The target was a protein of the methyltransferase family, and the sequence used may represent a single domain of it. The binding site lay across several of its strands and the adjoining helices and loops, and included a segment near the C-terminus.

Target sequence: MGLRPGQRVLDLGCGTGRALPALRAQVGVDGMVSGVDLTPAMLRAALREGRDADGQLLLADACRLPLRTGAADAVFSAGLINHVPDPAAALREWARVTTPDGVLLLFHPSGRAERAARHGRPLDPDDLTAEENLTPALRVAGWHIEVYEDARHHFLARATAPAPSSEHTARRPRHPPRLLYGRGPVGDHR

Starting minibinder, 63 residues: MKEWLQIFDGVIYLDDITEVEKVAEGGYKIKYIKPNGESEEIGILFPKEIYEIVKKLVKKKKQ

Computed backbone of the complex, before any changes:
């Protein structure tokens, strides 16, 4: 995914949190990882699997994230974008929460043709994840696609977030060690 | 001293929390006021240690 130690990453539509361990391994102990899902049962299952050791579990709508602009260095999503009610709005929201030059990674464990065949269907020409549909949708939302791979055993699209605007400020300092609950100044002495 | 919950890269101060609702065992939906005055909500699922703190917050706010 191109993640670096200390980065802040969101797993949008994380389900039971299967990707969280891999994201944590890439960003390390000083990084931040959150899994976001709208379904309470999915996140409860993630908690039972111990996924909260890998990242914070948040019950929220990935299409309207309760997070500040530029909160994340990277956004990962597996299998969500084709199921949201307004993909264009979702891609804009994901760009909003990502730092300038940050990364979006759209992933599936199977390519589009394999998924269509599994359901007994031809490829859908309106499938958003088809390259001819995804590339302009990403661009309109402010993403620049860098990698597109659609193979039998994986689908991967990687894009970079918009260049900084006058509203984006200087880089944030390194994050202190995480406390989920605290008292006093945030980040003091860390 | 202000008490706070960390949510991803930021915090929610306990003084800004307006409502708390249990949505599942170990999970709470929190409504709070952002610095710009707008209301926001987020659900949080926690490990056992933080879970007890959140349960205490829920009980305190339901008074």
């Amino acid at each position: 995914m191109g993640l670096r130690p200390g980065q802040r990453v969101l797993d949008l539509g994380c389900g039971t949190g299967r990707a969280l361990p891999a994201l944590r391994a890439q960003v390390g102990v000083d990084g931040m990882v959150s899994g976001v899902d709208l379904t309470p049962a999915m996140l409860r299952a993630a908690l039972r699997e111990g996924r909260d050791a890998d990242g914070q579990l948040l019950l929220a709508d990935a299409c309207r994230l309760p997070l500040r602009t530029g909160a994340a260095d990277a956004v990962f999503s597996a299998g969500l974008i084709n199921h949201v009610p307004d993909p264009a709005a979702a891609l804009r929201e994901w760009a909003r929460v990502t730092t300038p030059d940050g990364v979006l990674l759209l992933f599936h464990p199977s390519g589009r043709a394999e998924r269509a065949a599994r359901h007994g269907r031809p490829l859908d020409p309106d499938d958003l994840t088809a390259e001819e549909n995804l590339t302009p949708a990403l661009r309109v939302a402010g993403w620049h696609i860098e990698v597109y791979e659609d193979a039998r055993h994986h689908f991967l699209a990687r894009a970079t977030a918009p260049a900084p605007s006058s509203e984006h400020t200087a880089r944030r300092p390194r994050h202190p060690p995480r406390l989920l609950y605290g008292r006093g100044p945030v980040g003091d002495h860390r | 001293m202000k008490e706070w919950l960390q949510i991803f890269d930021g915090v929610i101060y306990l003084d800004d929390i307006t409502e708390v609702e249990k949505v599942a065992e170990g999970g709470y939906k929190i409504k709070y006021i952002k610095p710009n005055g707008e209301s926001e909500e987020i659900g949080i699922l926690f490990p056992k240690e933080i879970y007890e703190i959140v349960k205490k917050l829920v009980k305190k706010k339901k008074q």

None of these binders was made or assayed, and all structures and binding effects are predictions.

In the starting model, the binder's first strand paired with target Leu180 and Gly182, and its fifth strand with target Leu57 and Leu59. Binder Trp4 lay against target Tyr181, while binder Phe8 rested among target residues including Val9, Leu10 and Met32. Each trial was compared with the parent, meaning the best design up to that point.

## Trial 1: G27S/L45R

G27S/L45R improved predicted binding and became the parent. On the fifth strand, Leu45 had packed against target Leu43 and Leu57, with a backbone hydrogen bond to the latter. Arg45 instead lay against target Asp52 and Ala53. On the fourth strand, Ser27 hydrogen-bonded to the same aspartate, where glycine had made no lasting contact. Polar partners plausibly suited this acidic residue, but the whole binder also shifted, and neither mutation can be credited alone.

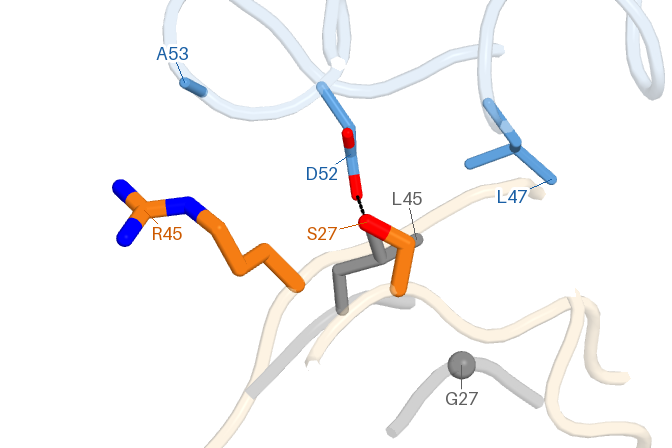
L45R and G27S near target Leu47, Asp52 and Ala53, with the old binder superimposed on the new pose, old side chains gray, new ones orange and target residues blue. In every panel, a dashed line is a polar contact in that particular model; a bond that most other predictions lack is treated as absent in the text.

## Trial 2: L5I/E40Q

The predicted effect of L5I/E40Q was positive, and both mutations were carried forward. Gln40, on the fifth strand, kept the glutamate's packing against target Leu58 and Pro66 and added a hydrogen bond to the Leu59 backbone. An amide can donate such a bond, unlike a carboxylate, which may explain the gain. On the first strand, Ile5 only grazed target Leu180 and Tyr181, whereas leucine had packed against the tyrosine.

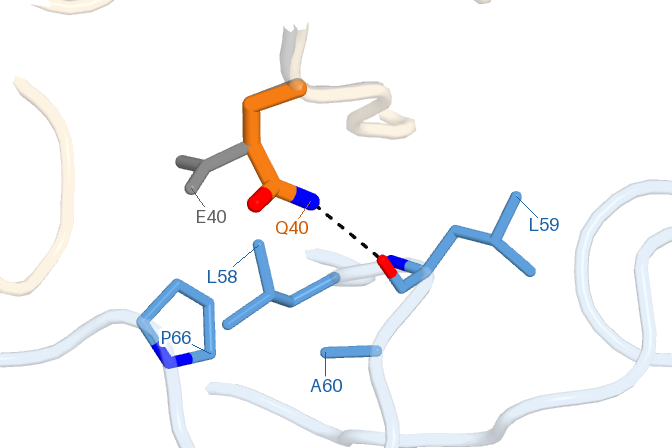
E40Q beside target Leu58, Leu59, Ala60 and Pro66.

## Trial 3: W4D

W4D gave a much poorer predicted binder and was discarded. In the first strand, Trp4 had covered target Leu179, Tyr181, Gly182 and Val186 and hydrogen-bonded to the Gly184 backbone. The variant could not be placed reliably, presumably because a small, charged side chain cannot replace the indole's broad nonpolar face.

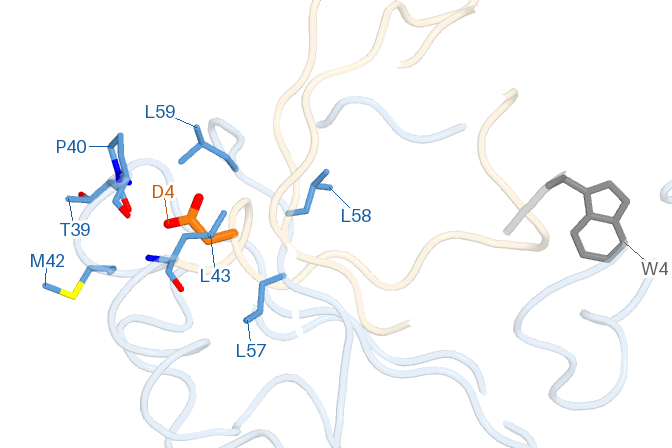
W4D superimposed on the parent's pose, with target residues including Leu43, Leu57, Leu58 and Leu59.

## Trial 4: E3L/Q40F

E3L/Q40F left predicted binding essentially unchanged, so the parent was retained. Leu3 still touched target Arg183 but lost the glutamate's salt bridge to it and its contacts with Tyr181. Phe40 kept only target Pro66, while binder Pro47 gained contact with target Tyr181. The lost polar bonds were apparently dispensable or offset by packing.

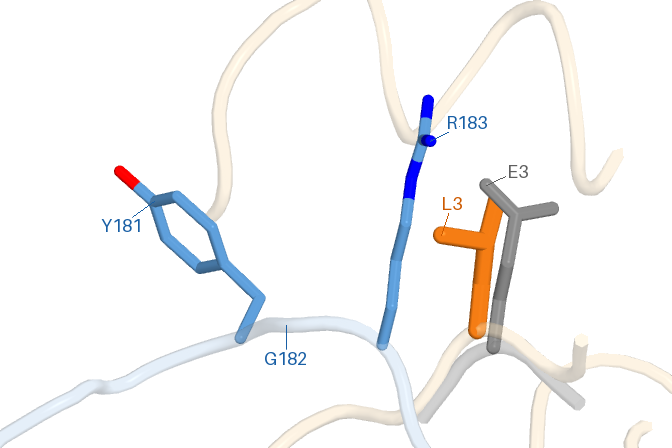
E3L beside target Tyr181, Gly182 and Arg183.

## Trial 5: D9L/R45Y

With D9L/R45Y, predicted binding was sharply reduced, and the pair was dropped. In the parent, the loop residue Asp9 formed a salt bridge with target Arg68, as Arg45 by then did with target Asp52. The variant had no dependable bound arrangement. Removing both charge pairs was a likely cause, although their shares could not be separated.

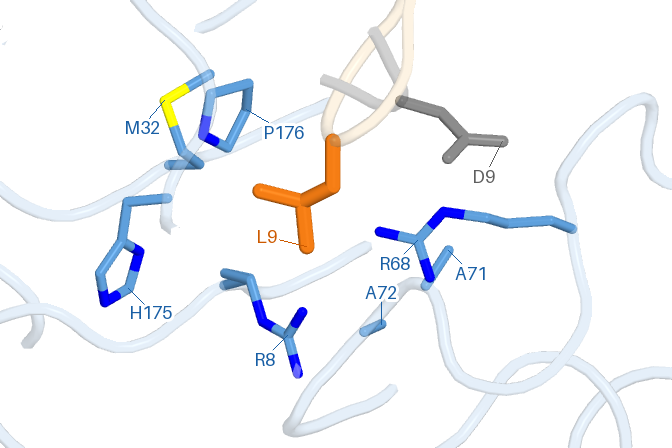
D9L with target Arg8, Met32, Arg68 and Ala71.

## Trial 6: K34M

K34M had a neutral predicted effect and was not kept. On the fourth strand, methionine packed against target Pro66, which lysine had only brushed. Elsewhere, binder Glu38 gained a salt bridge to target Arg64, and binder Met1 left target Gly184. The extra packing seemed to bring little net benefit.

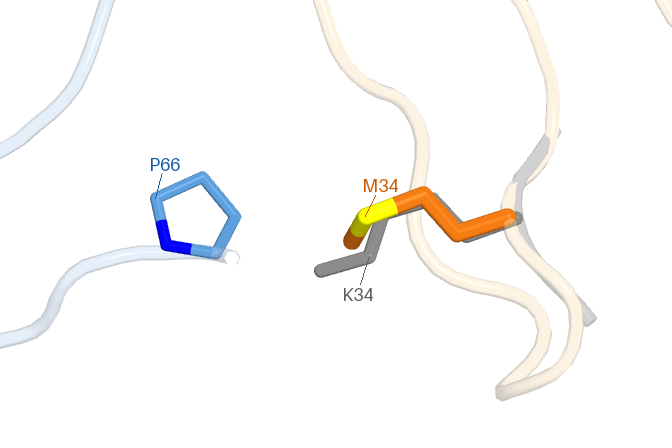
K34M next to target Pro66.

## Trial 7: G43R/R45K

The predicted effect of G43R/R45K was strongly negative, and the parent stood. Arg43 kept the glycine's backbone bond to target Leu57 and added packing against target Leu43, Leu47 and Leu57. Lys45 stayed beside target Asp52 and Ala53 but lacked the salt bridge, and binder Glu21 lost its bridge to target Arg44. These losses may have outweighed the new packing.

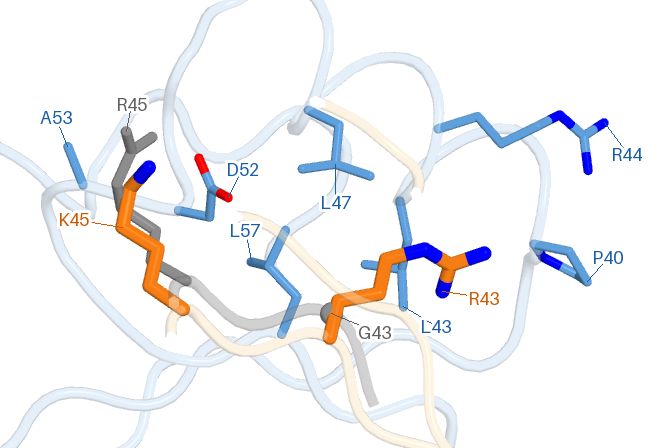
G43R and R45K among target Leu43, Arg44, Leu47, Asp52 and Leu57.

## Trial 8: I7L/S27N

I7L/S27N greatly reduced predicted binding and was set aside. The loop residue Ile7 had rested on target Gln56, whereas leucine only skimmed it and Met32. Asn27 hydrogen-bonded to the backbone of target Leu47, replacing the serine's bond to Asp52. Both mutations preserved chemical character, suggesting that shape or reach mattered at one or both positions.

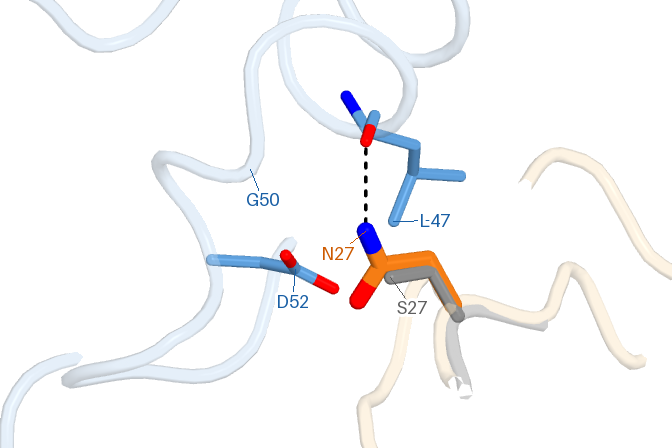
S27N near target Leu47, Gly50 and Asp52.

## Trial 9: W4T/I5Y

W4T/I5Y was a far poorer predicted binder than the parent, which remained in place. No reliable complex emerged. Ile5 had made only glancing contact, while Trp4 had spread across target Tyr181 and its neighbours. Together with W4D, this pointed to loss of the indole, although Tyr5 may have contributed.

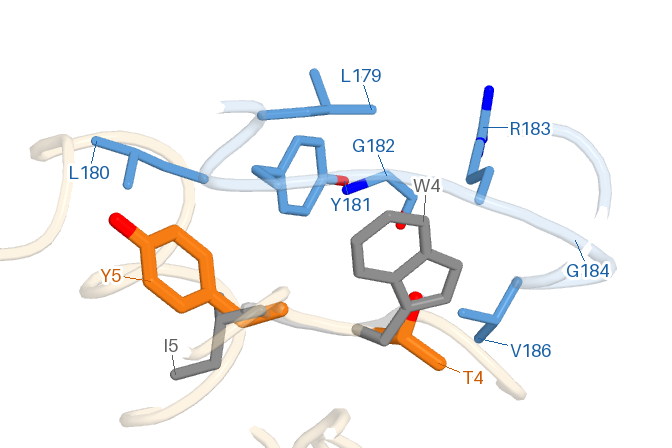
W4T and I5Y superimposed on the parent's pose, with target Leu179 to Gly184 and Val186.

## Trial 10: E3K/I50V

E3K/I50V had a large negative predicted effect and was rejected. Lys3 lost the glutamate's contacts with target Tyr181 and Arg183, and binder Trp4 lost its packing against target Tyr181 and Val186. In the binder's helix, Val50 still touched that tyrosine, as isoleucine had. Since leucine had been tolerated at position 3, repulsion between lysine and target Arg183 was a plausible explanation.

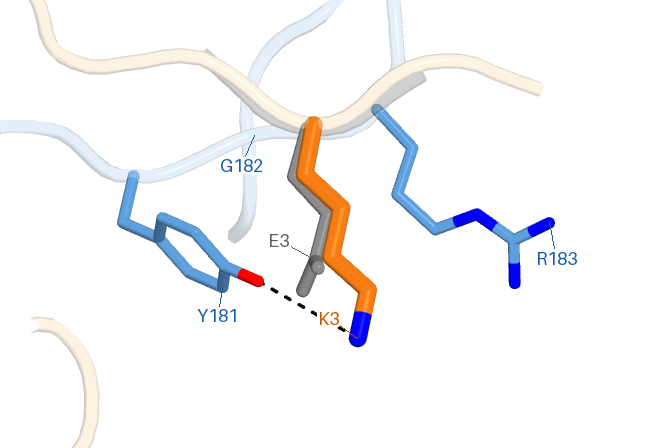
E3K near target Tyr181, Gly182 and Arg183, with the old binder superimposed on the new pose.

## Trial 11: F8V/E21V

F8V/E21V severely reduced predicted binding and was not retained. Phe8 had filled a largely nonpolar patch including target Val9, Leu10, Met32 and Ala71, while Glu21, on the third strand, had paired with target Arg44. The variant's placement was uncertain. Valine was probably too small for the first role, and it lacked the charge for the second.

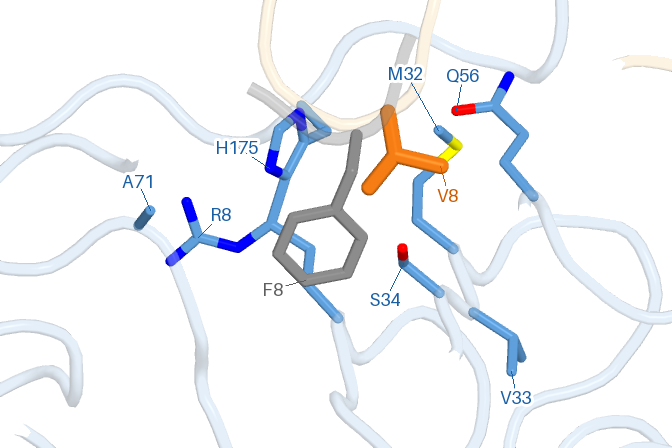
F8V superimposed on the parent's pose, with target Arg8, Met32, Ser34, Gln56 and Ala71.

## Trial 12: K29F

K29F produced a better predicted binder, which became the parent. On the fourth strand, Lys29 had touched target Leu43 while holding its positive charge near target Arg44. Phenylalanine packed against both, as well as target Leu47 and Leu59. The gain probably came from covering this leucine-rich surface and relieving charge repulsion.

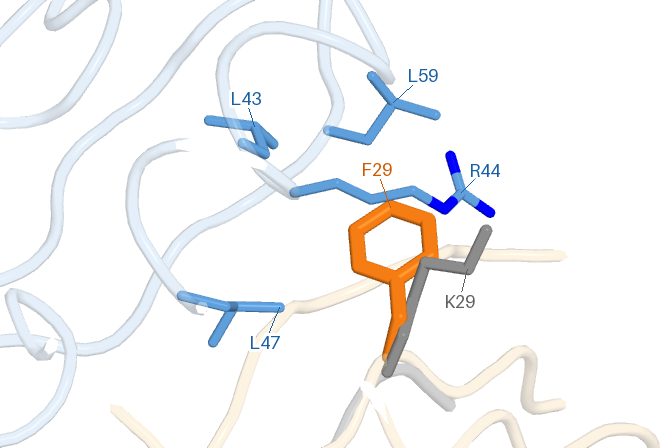
K29F against target Leu43, Arg44, Leu47 and Leu59.

## Trial 13: E21Y/F29L

E21Y/F29L reduced predicted binding, so the parent was kept. Tyr21 made no stable contact where glutamate had formed a salt bridge with target Arg44. Of the phenylalanine's partners, Leu29 reached only target Leu47. Either the lost charge pair or the thinner packing could account for the decline.

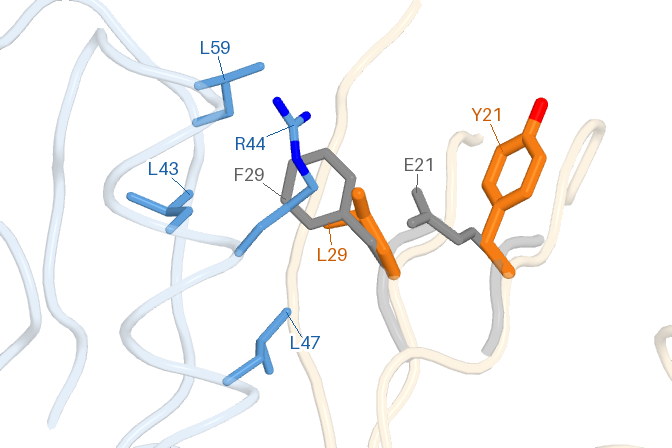
F29L and E21Y with target Leu43, Arg44, Leu47 and Leu59.

## Trial 14: Q6E/R45N

After Q6E/R45N, predicted binding was about the same, and neither mutation was adopted. Glu6, on the first strand, lost contact with target Leu179 but kept the bonds from its backbone to target Gln56 and Leu180. Asn45 gave up target Ala53 and replaced the salt bridge to Asp52 with a hydrogen bond, suggesting that a neutral polar partner could suffice there.

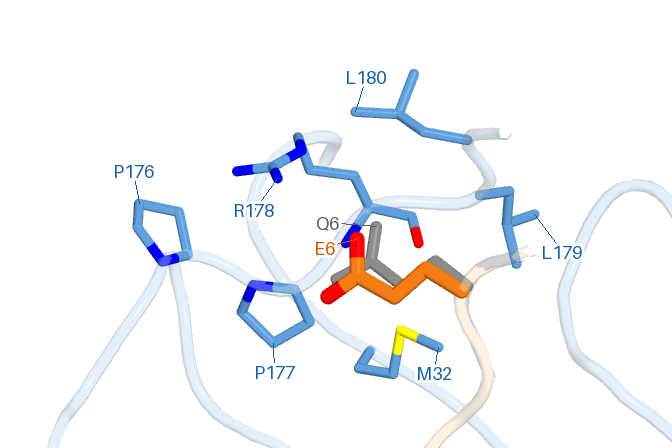
Q6E near target Met32, Leu179 and Leu180.

## Trial 15: F8R/I44T

The predicted effect of F8R/I44T was negative, and the pair was discarded. The new arginine touched target Met32 and Ala71 but lost the rest of the ring's packing, and binder Asp9 lost contacts with target Leu67 and Arg68. On the fifth strand, Thr44 kept the isoleucine's contact with target Gln56 and added a hydrogen bond, which apparently did not compensate.

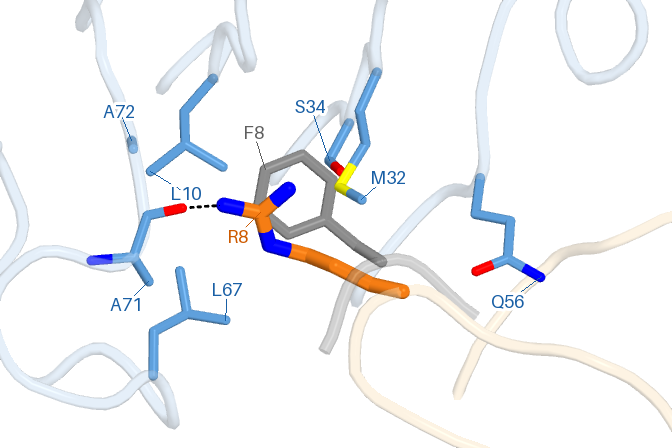
F8R among target Leu10, Met32, Gln56, Leu67 and Ala71.

## Trial 16: K2H/R45I

K2H/R45I yielded a much poorer predicted binder and was dropped. Near the N-terminus, His2 preserved the lysine's backbone bond to target Gly184 and added packing there. Ile45 left target Asp52 and Ala53 for Leu47 and Leu57, and the binder shifted. This resembled the original Leu45 arrangement, suggesting that an aliphatic residue here drew the strand into a less favorable alignment.

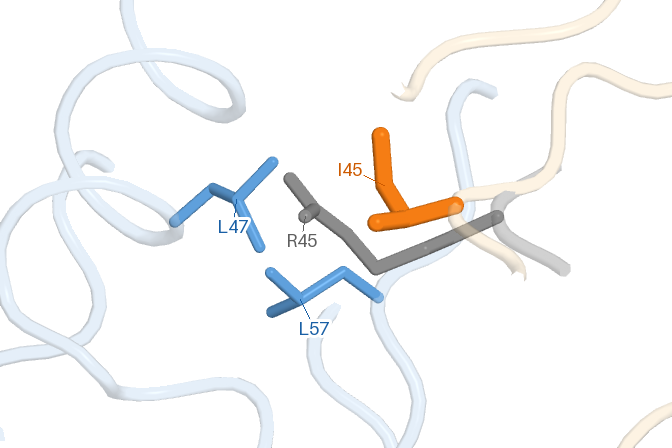
R45I beside target Leu47 and Leu57, with the old binder superimposed on the new pose.

## Trial 17: P35Y

P35Y left predicted binding effectively unchanged and was not carried forward. Neither proline nor tyrosine made persistent contact with the target from this loop, consistent with a position outside the interface.

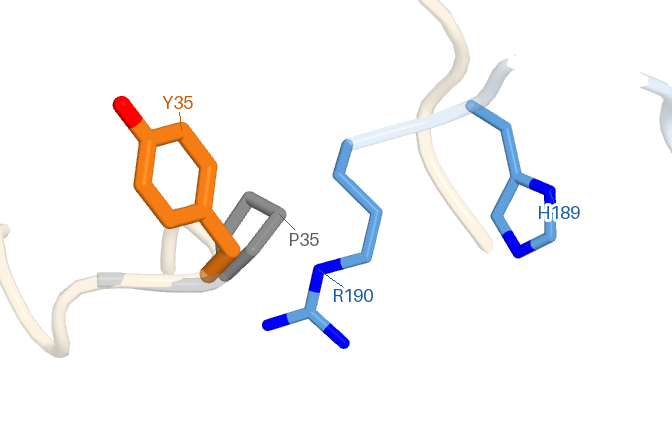
P35Y with target His189 and Arg190.

## The resulting design and the target's preferences

The best design overall was that of trial 12, carrying L5I/G27S/K29F/E40Q/L45R. It was a far better predicted binder than the starting design, with a confidently modelled interface.

Final sequence: MKEWIQIFDGVIYLDDITEVEKVAEGSYFIKYIKPNGESQEIGIRFPKEIYEIVKKLVKKKKQ

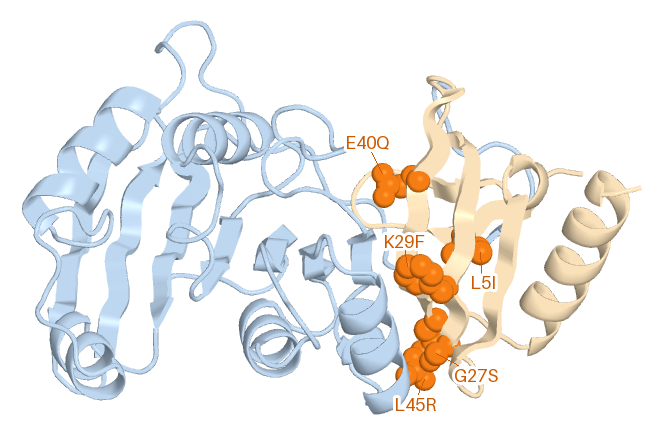
The final complex, with the target pale blue, the binder pale orange and side chains that differ from the start as orange spheres.

The predictions favored a binder that paired its first and fifth strands with the target's backbone and covered the neighbouring nonpolar surfaces with aromatic side chains: Trp4 against target Tyr181 and Val186, Phe8 against target Leu10 and Met32, and Phe29 against target Leu43, Leu47 and Leu59. Around these they favored complementary polar groups, although this evidence came from paired mutations. Binder Asp9 and Glu21 faced target Arg68 and Arg44, while Ser27 and either arginine or asparagine at binder position 45 engaged target Asp52.

Binder positions 6, 34, 35 and 40 tolerated the alternatives tried on later parents. The predictions argued against small or charged replacements for the aromatic residues, positive charge at positions 3 and 29 beside target arginines, and hydrophobic residues at position 45.